Mutating a nanobody against a DUF3253 domain-containing protein

The target is a DUF3253 domain-containing protein from Christiangramia.

Target sequence: MKDEHLEIKGLIEEISDQRKSNDSSFCPSEIARIYFDENWRDGMDMVRIVADELVKENKLITLQNGVLIQDLPSEAKGPIRLKRKD

Starting nanobody, numbered sequentially along the chain: EVQLVESGGGLVQAGGSLRLSCVASGITGDLLVMAWYRQPPGNERDWVATIKMSSTNYADSVKGRFTVSRDNAKNTLYLQMNSLEPEDTATYYCWDKVRKIWGQGTLVTVSS

The two are predicted to dock like this:
């Protein structure tokens, strides 16, 4: 498992924890912009793939248009948001 | 509350070296993604480097001359600046990209 994969996973966990108190969702692009800077678009697929693991671990849910979806982040078409699962 | 404090700035001749430090205090977690920026006199802040836990990215203008490192036990980030040029003259800032906190800055002046 790459160091990059683990670092992105930790970043998603940290951001999701910060947003728990306000019950807030966040976009995968926020993670990509923090980790990949100007190259964030190239990193979007990796962020979604890493988020899949957290969904499978029951730590995240995926929202699209305000609604919970069952697709994994990497499989969903179009914009999504991630949110810490309680 | 987290605070970032830079130090190590000063006057140095072209071709010289300088090491900057950024000390984080009030941390309750890891410094996951950090950056160095610089602001030349009369100009906007320019990106210098992004520091992750196991890797770094550098602006083209500093590659091969600047190196970042960290001491996690001290919550300290370093910027080693070698082969300094007058164009490197700037106030250097540390930035926590996750917490969105700037340091106060440390001035580096490179004379010809």
């Amino acid at each position: 498992m790459k160091d990059e994969h683990l670092e992105i996973k930790g970043l998603i966990e940290e951001i999701s924890d910060q947003r728990k108190s306000n019950d807030s969702s966040f976009c995968p692009s926020e993670i990509a912009r923090i980790y990949f800077d100007e190259n964030w678009r190239d990193g979007m697929d990796m962020v979604r793939i890493v988020a899949d693991e957290l969904v499978k671990e029951n730590k995240l849910i995926t929202l699209q248009n305000g609604v919970l979806i069952q697709d994994l982040p990497s499989e969903a078409k179009g914009p999504i948001r991630l949110k810490r699962k309680d | 509350e987290v605070q970032l404090v830079e130090s190590g700035g000063g006057l140095v001749q072209a071709g010289g070296s300088l090491r900057l430090s950024c000390v984080a205090s009030g941390i309750t977690g890891d410094l996951l993604v950090m950056a160095w920026y610089r602001q030349p006199p009369g100009n906007e802040r320019d990106w210098v480097a992004t520091i992750k836990m196991s890797s770094t990215n550098y602006a083209d203008s500093v590659k091969g001359r600047f190196t970042v490192s960290r001491d996690n036990a001290k919550n300290t980030l370093y910027l080693q600046m070698n082969s300094l040029e007058p164009e490197d003259t700037a106030t250097y800032y540390c930035w926590d990209k996750v917490r969105k906190i700037w340091g106060q800055g440390t001035l580096v002046t490179v004379s010809s």

Every structure and effect described here is a computer prediction, unconfirmed by experiment.

The first mutant of the starting template is Thr50→Asp/Met53→Arg/Ser54→Tyr, all in CDR2. Thr50 hydrogen-bonds to target Asp37, Met53 rests against target Glu7, and Ser54 touches target Asp3 and hydrogen-bonds to Glu7. The bottom line is far poorer predicted binding. No reliable pose emerges. Placing one carboxylate beside another at Asp37 may be costly, but the mutations cannot be judged separately.

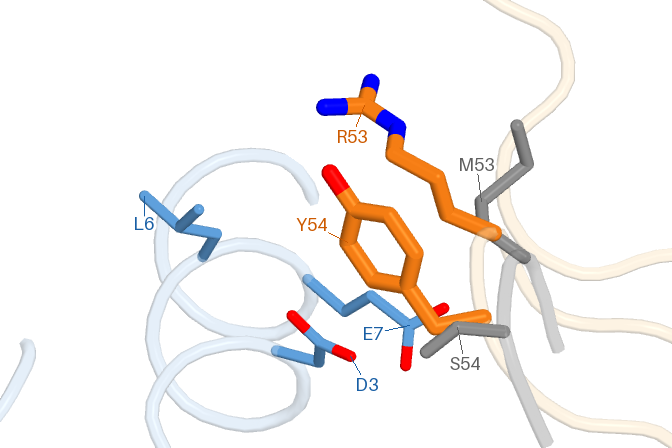
Ser54→Tyr and Met53→Arg near target Asp3, Leu6 and Glu7, with old side chains gray, new ones orange and target residues blue. Dashes in these pictures mark polar contacts in a single prediction; the description keeps to bonds found in a majority of the models.

Leu32→Thr/Thr50→Asn/Ser54→Ala changes the same two hydroxyl-bearing residues and a CDR1 leucine that lies against target Leu11 and Glu14. The expected effect is much weaker binding. Again the model cannot place the nanobody with confidence. Losing both nonpolar surface and hydroxyl groups is a plausible cause.

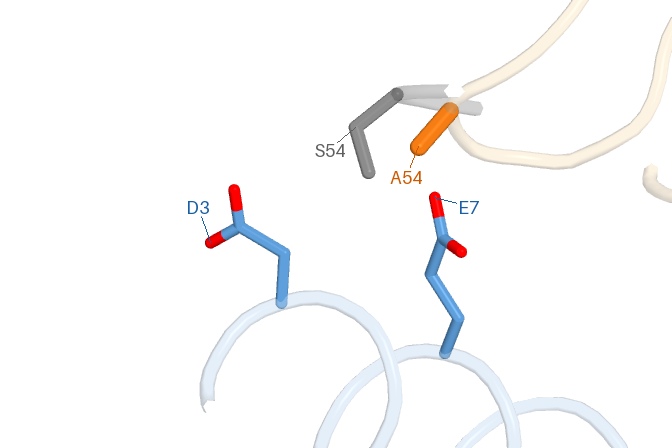
Ser54→Ala beside target Asp3 and Glu7.

Met53→Gln alone replaces the side chain resting on target Glu7. Once it is in the sequence, affinity is predicted to be higher, and this mutant becomes the template. Glutamine keeps the same contact, so the contacts do not explain the gain, though a polar amide may suit an acidic neighbor better than a thioether does.

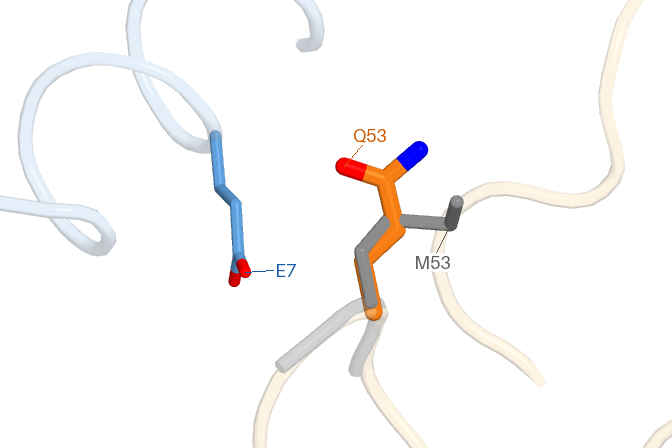
Met53→Gln beside target Glu7.

Ser54→Ile alters a residue that touches target Asp3 and bonds to target Glu7 through both backbone and hydroxyl. The computed verdict is a greatly impaired binder. Isoleucine lies against both residues and keeps the backbone bond, but the hydroxyl bond is gone, as is the bond from binder Thr50 to target Asp37. In this template, the added packing apparently fails to repay those losses.

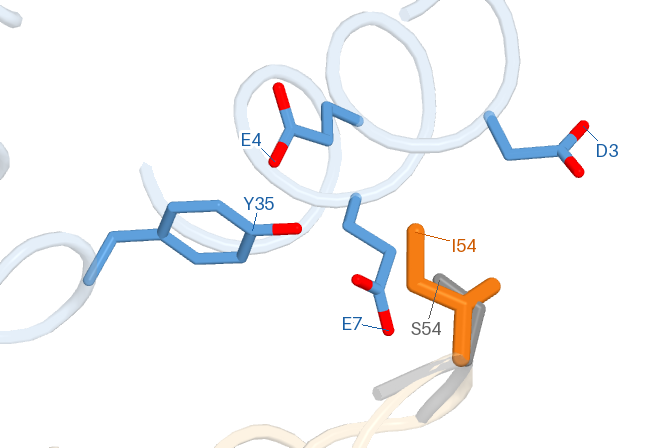
Ser54→Ile among target Asp3, Glu4, Glu7 and Tyr35.

Leu32→Ile moves the branch point of the side chain that meets target Leu11 and Glu14. The mutant is expected to fall far short of the template in binding. Ile32 reaches only Leu11, and the Thr50 bond to target Asp37 disappears, although binder Gln53 and Ser54 gain hydrogen bonds to target Glu7 and Tyr35, respectively. The change of shape seems to seat the nanobody less favorably.

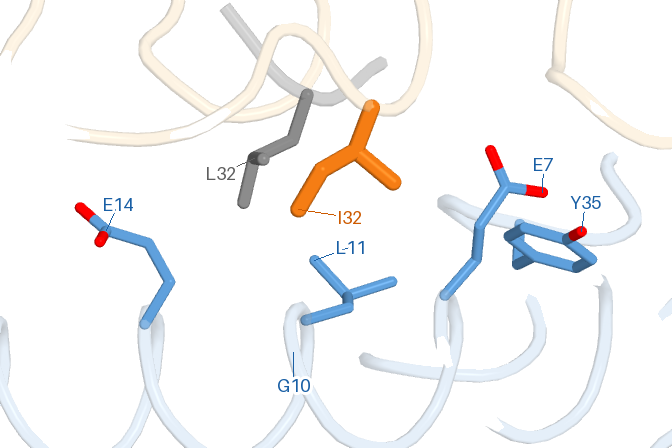
Leu32→Ile with target Glu7, Gly10, Leu11, Glu14 and Tyr35.

Gly29→Val/Gln53→Leu/Lys100→Gly combines mutations at two positions without steady target contact and one at the glutamine beside target Glu7. Predicted binding suffers badly. Leu53 still touches Glu7 and adds a backbone hydrogen bond to it, while binder Arg99 gains a salt bridge to target Glu14. These contacts do not account for the decline. Removing one glycine and introducing another may disturb the loops.

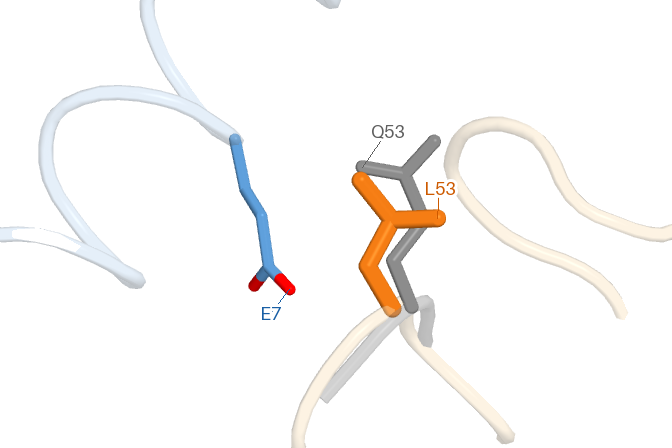
Gln53→Leu beside target Glu7.

Leu32→Thr, now on its own, puts a small polar residue in place of the leucine against target Leu11 and Glu14. The predicted result is poorer binding. Thr32 hydrogen-bonds to Glu14 but leaves Leu11, while binder Trp47 and Val98 pick up contacts with target Asp37 and Glu14, respectively. An exposed hydrogen bond, which must compete with water, is probably a poor exchange for nonpolar packing.

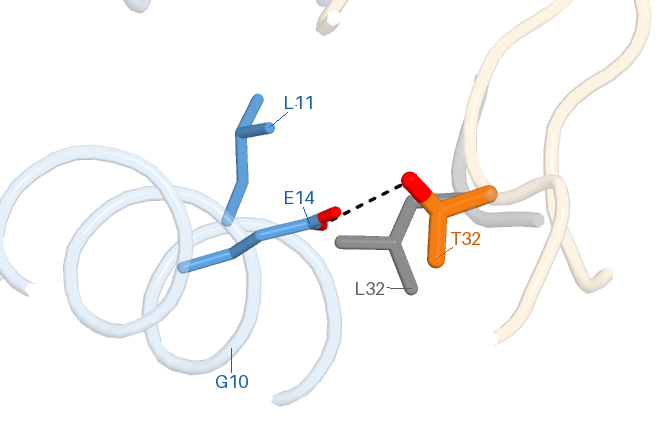
Leu32→Thr near target Gly10, Leu11 and Glu14.

Asp30→Arg/Leu32→Ile/Val33→Phe reworks CDR1, where Asp30 has no steady partner, Leu32 meets target Leu11 and Glu14, and Val33 touches target Ile34. The predicted effect is stronger binding, and all three mutations enter the template. Arg30 bonds to Glu14 through its backbone, Ile32 holds both of the leucine's contacts, and Phe33 spans target Leu11, Ile34 and Tyr35. Binder Lys52 and Ser55 engage target Glu7, while the hydrogen bonds from Thr50 to target Asp37 and from Lys52 to the Tyr35 backbone are lost. Fuller coverage of a hydrophobic patch and better charge matching may both contribute. Leu32→Ile was unfavorable alone, so its effect may depend on its neighbors.

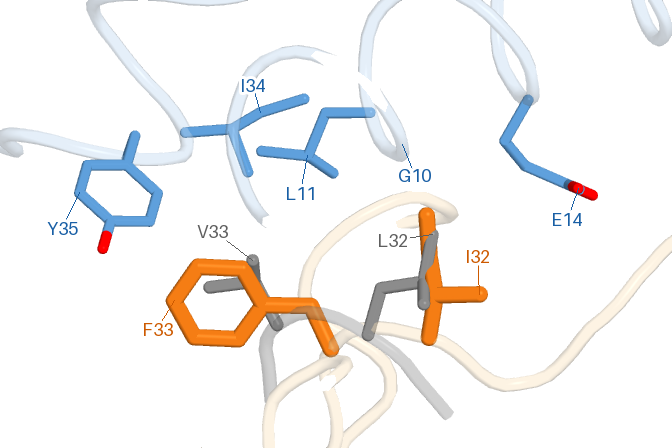
Leu32→Ile and Val33→Phe with target Gly10, Leu11, Glu14, Ile34 and Tyr35.

Val98→Glu changes a CDR3 residue that only grazes target Leu11, Ile15, Gln18 and Ile34. With this mutation, predicted affinity is much lower. No dependable pose is found. A carboxylate is probably hard to accommodate in these largely nonpolar surroundings, with acidic target Glu14 close by.

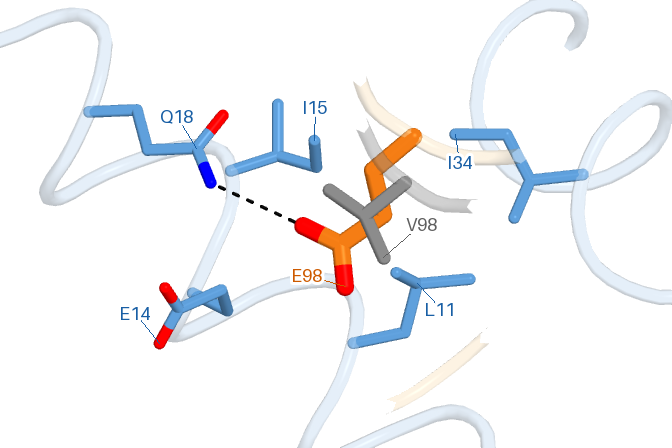
Val98→Glu near target Leu11, Glu14, Ile15, Gln18 and Ile34.

Ser54→Ile returns on the template with the altered CDR1, where the serine hydrogen-bonds to target Asp3 and Glu7. The modelled verdict is an improved binder, which becomes the template. Ile54 retains the backbone bond to Glu7 and packs against target Asp3, Leu6 and Glu7, while binder Gln53 draws away from Glu7. Reaching Leu6, which it missed earlier, may explain the reversal: isoleucine now has a hydrophobic partner.

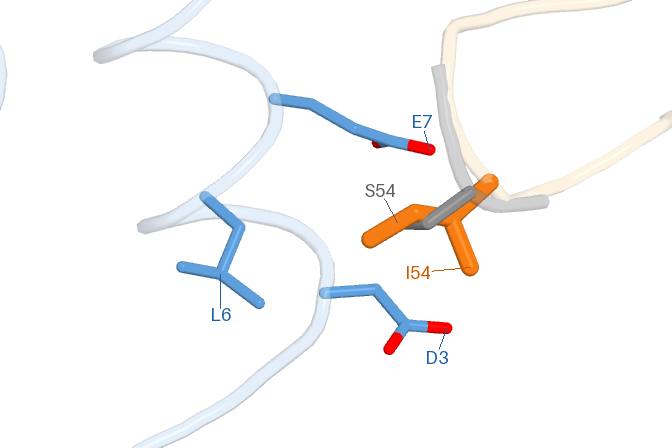
Ser54→Ile with target Asp3, Leu6 and Glu7.

Arg30→Asp/Ile32→Leu/Ile54→Ser restores three starting residues. In the template, Arg30 makes a salt bridge and a backbone bond to target Glu14, Ile32 lies on target Gly10 and Glu14, and Ile54 covers target Asp3, Leu6 and Glu7. The mutant is expected to bind far less well than the template. Asp30 and Leu32 make no steady contact, Ser54 holds only Glu7, and binder Phe33 loses target Ile34. Binder Lys52 and Gln53 gain hydrogen bonds, but evidently too little to compensate. Phe33 seems to need support from the residues around it.

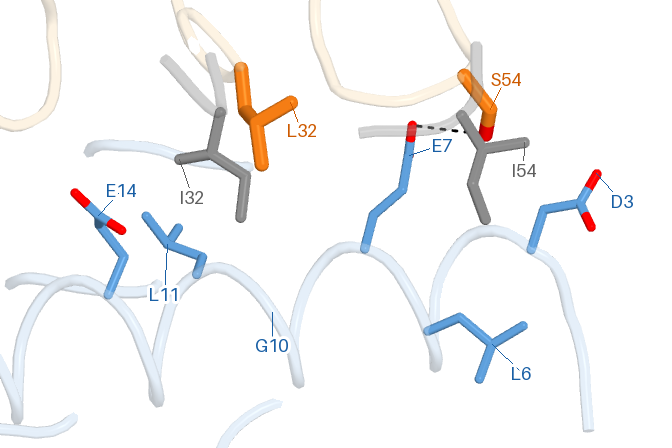
Ile54→Ser and Ile32→Leu along target Asp3, Leu6, Glu7, Gly10, Leu11 and Glu14.

Arg99→Phe replaces a CDR3 residue that forms a salt bridge with target Glu14. Binding suffers in the prediction. The ring settles against target Gln18 instead, a contact that appears to be worth less than the charge pair.

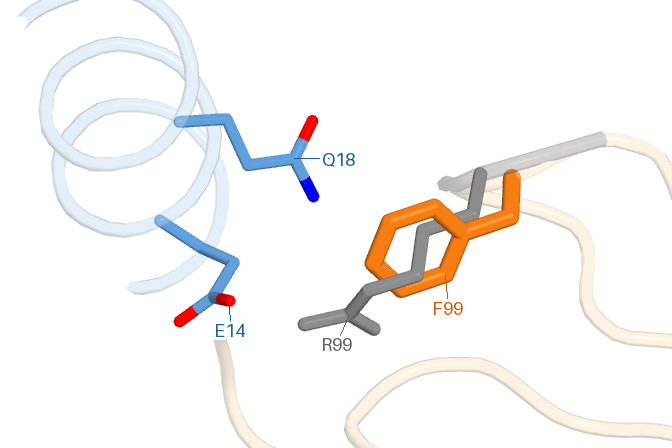
Arg99→Phe near target Glu14 and Gln18.

Lys52→Tyr exchanges a CDR2 side chain lying against target Glu7 and Tyr35. The outcome is far poorer computed binding. Tyrosine touches the same two residues, and binder Phe33 and Gln53 gain contacts with Glu7, but Ile32 loses target Gly10 and Lys97 no longer packs on target Ile34. The rigid ring may displace its neighbors, and it removes a positive charge beside Glu7.

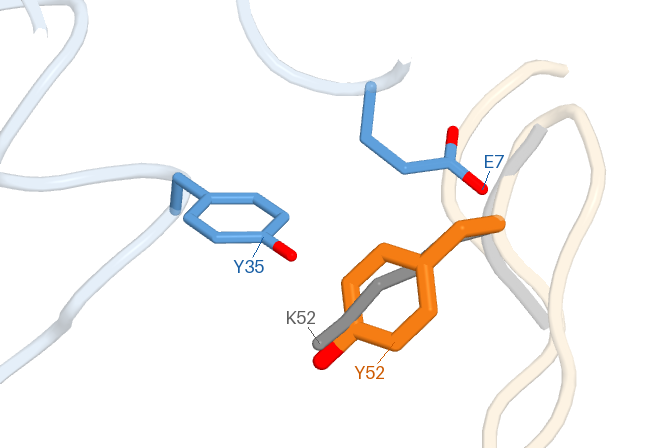
Lys52→Tyr with target Glu7 and Tyr35.

Arg30→Lys alters the residue holding target Glu14 by a backbone bond and a salt bridge. Binding is expected to be neither appreciably stronger nor weaker, and the template keeps arginine. Lys30 retains only the backbone bond. That particular salt bridge therefore seems dispensable, at least while the position stays positively charged.

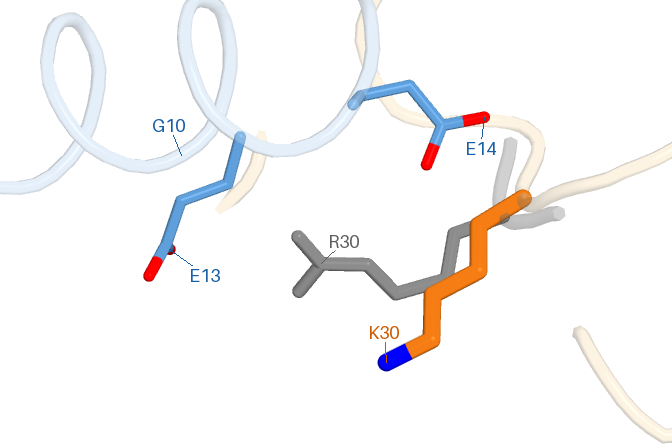
Arg30→Lys near target Gly10, Glu13 and Glu14.

Phe33→Val reverts the residue spanning target Leu11, Ile34 and Tyr35. With valine back in the sequence, affinity is predicted to be lower. It reaches only Ile34, and binder Ile32 loses target Gly10. This single mutation isolates a contribution from the phenylalanine, probably its coverage of the hydrophobic patch.

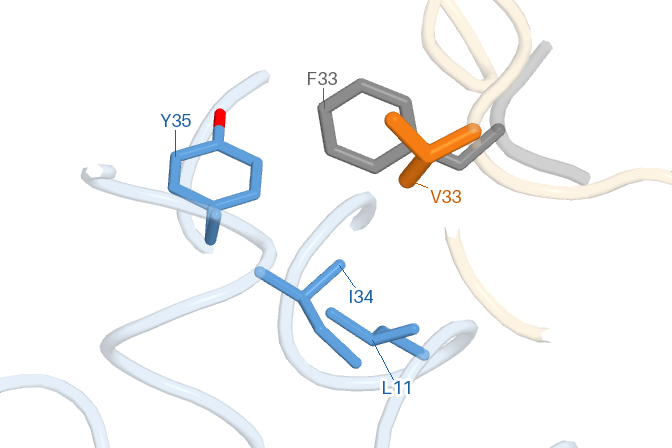
Phe33→Val with target Leu11, Ile34 and Tyr35.

Ser55→Lys changes a CDR2 residue bonded to target Glu7 through backbone and hydroxyl. The predicted verdict is a roughly equivalent binder, and serine stays in the template. Lysine keeps the backbone bond and lies along target Asp3 and Glu7 without a salt bridge. Its packing may offset the lost hydroxyl bond.

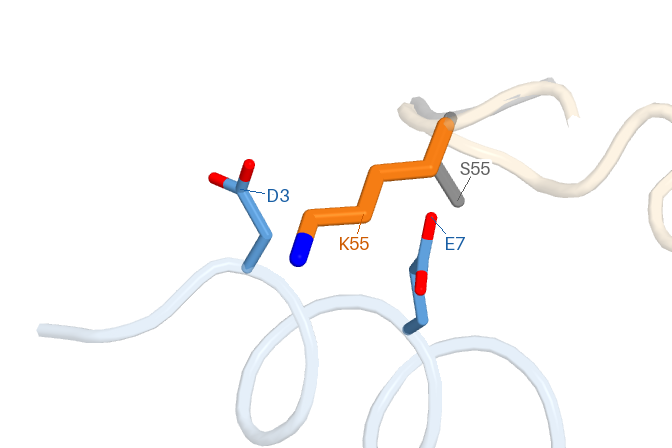
Ser55→Lys beside target Asp3 and Glu7.

Gln53→Leu/Ile54→Lys/Val98→Lys replaces a glutamine that brushes target Leu6, Glu7 and Gly10, the isoleucine on target Asp3, Leu6 and Glu7, and a valine now resting on target Ile15. This mutant is expected to fall far below the template in binding. The model finds no convincing pose. No single mutation can be blamed, but both lysines bring charge to hydrophobic contacts, and glutamate at position 98 fared similarly.

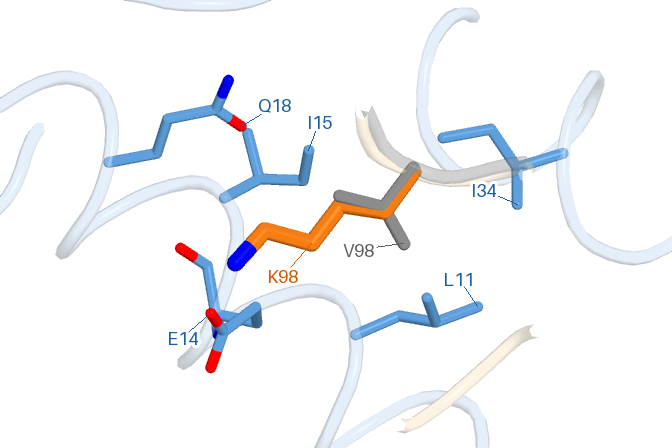
Val98→Lys, laid onto the template's pose, near target Leu11, Glu14, Ile15, Gln18 and Ile34.

The best design overall carries Asp30→Arg/Leu32→Ile/Val33→Phe/Met53→Gln/Ser54→Ile. It has a confidently modelled interface and is predicted to bind far better than the starting nanobody.

Final sequence: EVQLVESGGGLVQAGGSLRLSCVASGITGRLIFMAWYRQPPGNERDWVATIKQISTNYADSVKGRFTVSRDNAKNTLYLQMNSLEPEDTATYYCWDKVRKIWGQGTLVTVSS

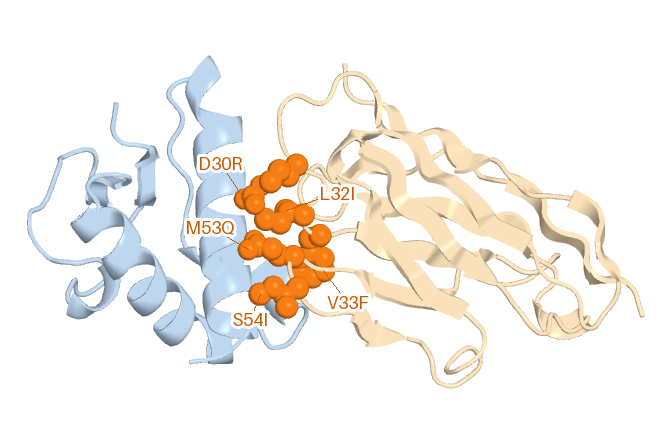
The final complex, with the target pale blue, the binder pale orange and side chains that differ from the start as orange spheres.

The predictions favor a binder that covers this target's hydrophobic helical surface and meets the surrounding acidic residues with positive charges and hydrogen bonds. For packing, they favor an aromatic ring at binder position 33 over target Leu11, Ile34 and Tyr35, and a small nonpolar residue at 98 against target Ile15. Isoleucines at 32 and 54 suit target Gly10 and Leu6, respectively, but are favored only in the context of the reworked CDR1.

On the polar side, the predictions favor arginine or lysine at binder position 30 and arginine at 99 near target Glu14, with lysine at 52 and glutamine at 53 near target Glu7. Binder Lys97, never varied, pairs with target Asp37 and bonds to the Ile34 backbone. The backbones of binder residues 54 and 55 hold Glu7, and 55 accepts either serine or lysine. The predictions argue against charge at 98, aromatic replacements at 52 or 99, smaller side chains at 32 or 33, and the assumption that a mutation acts alike in every template.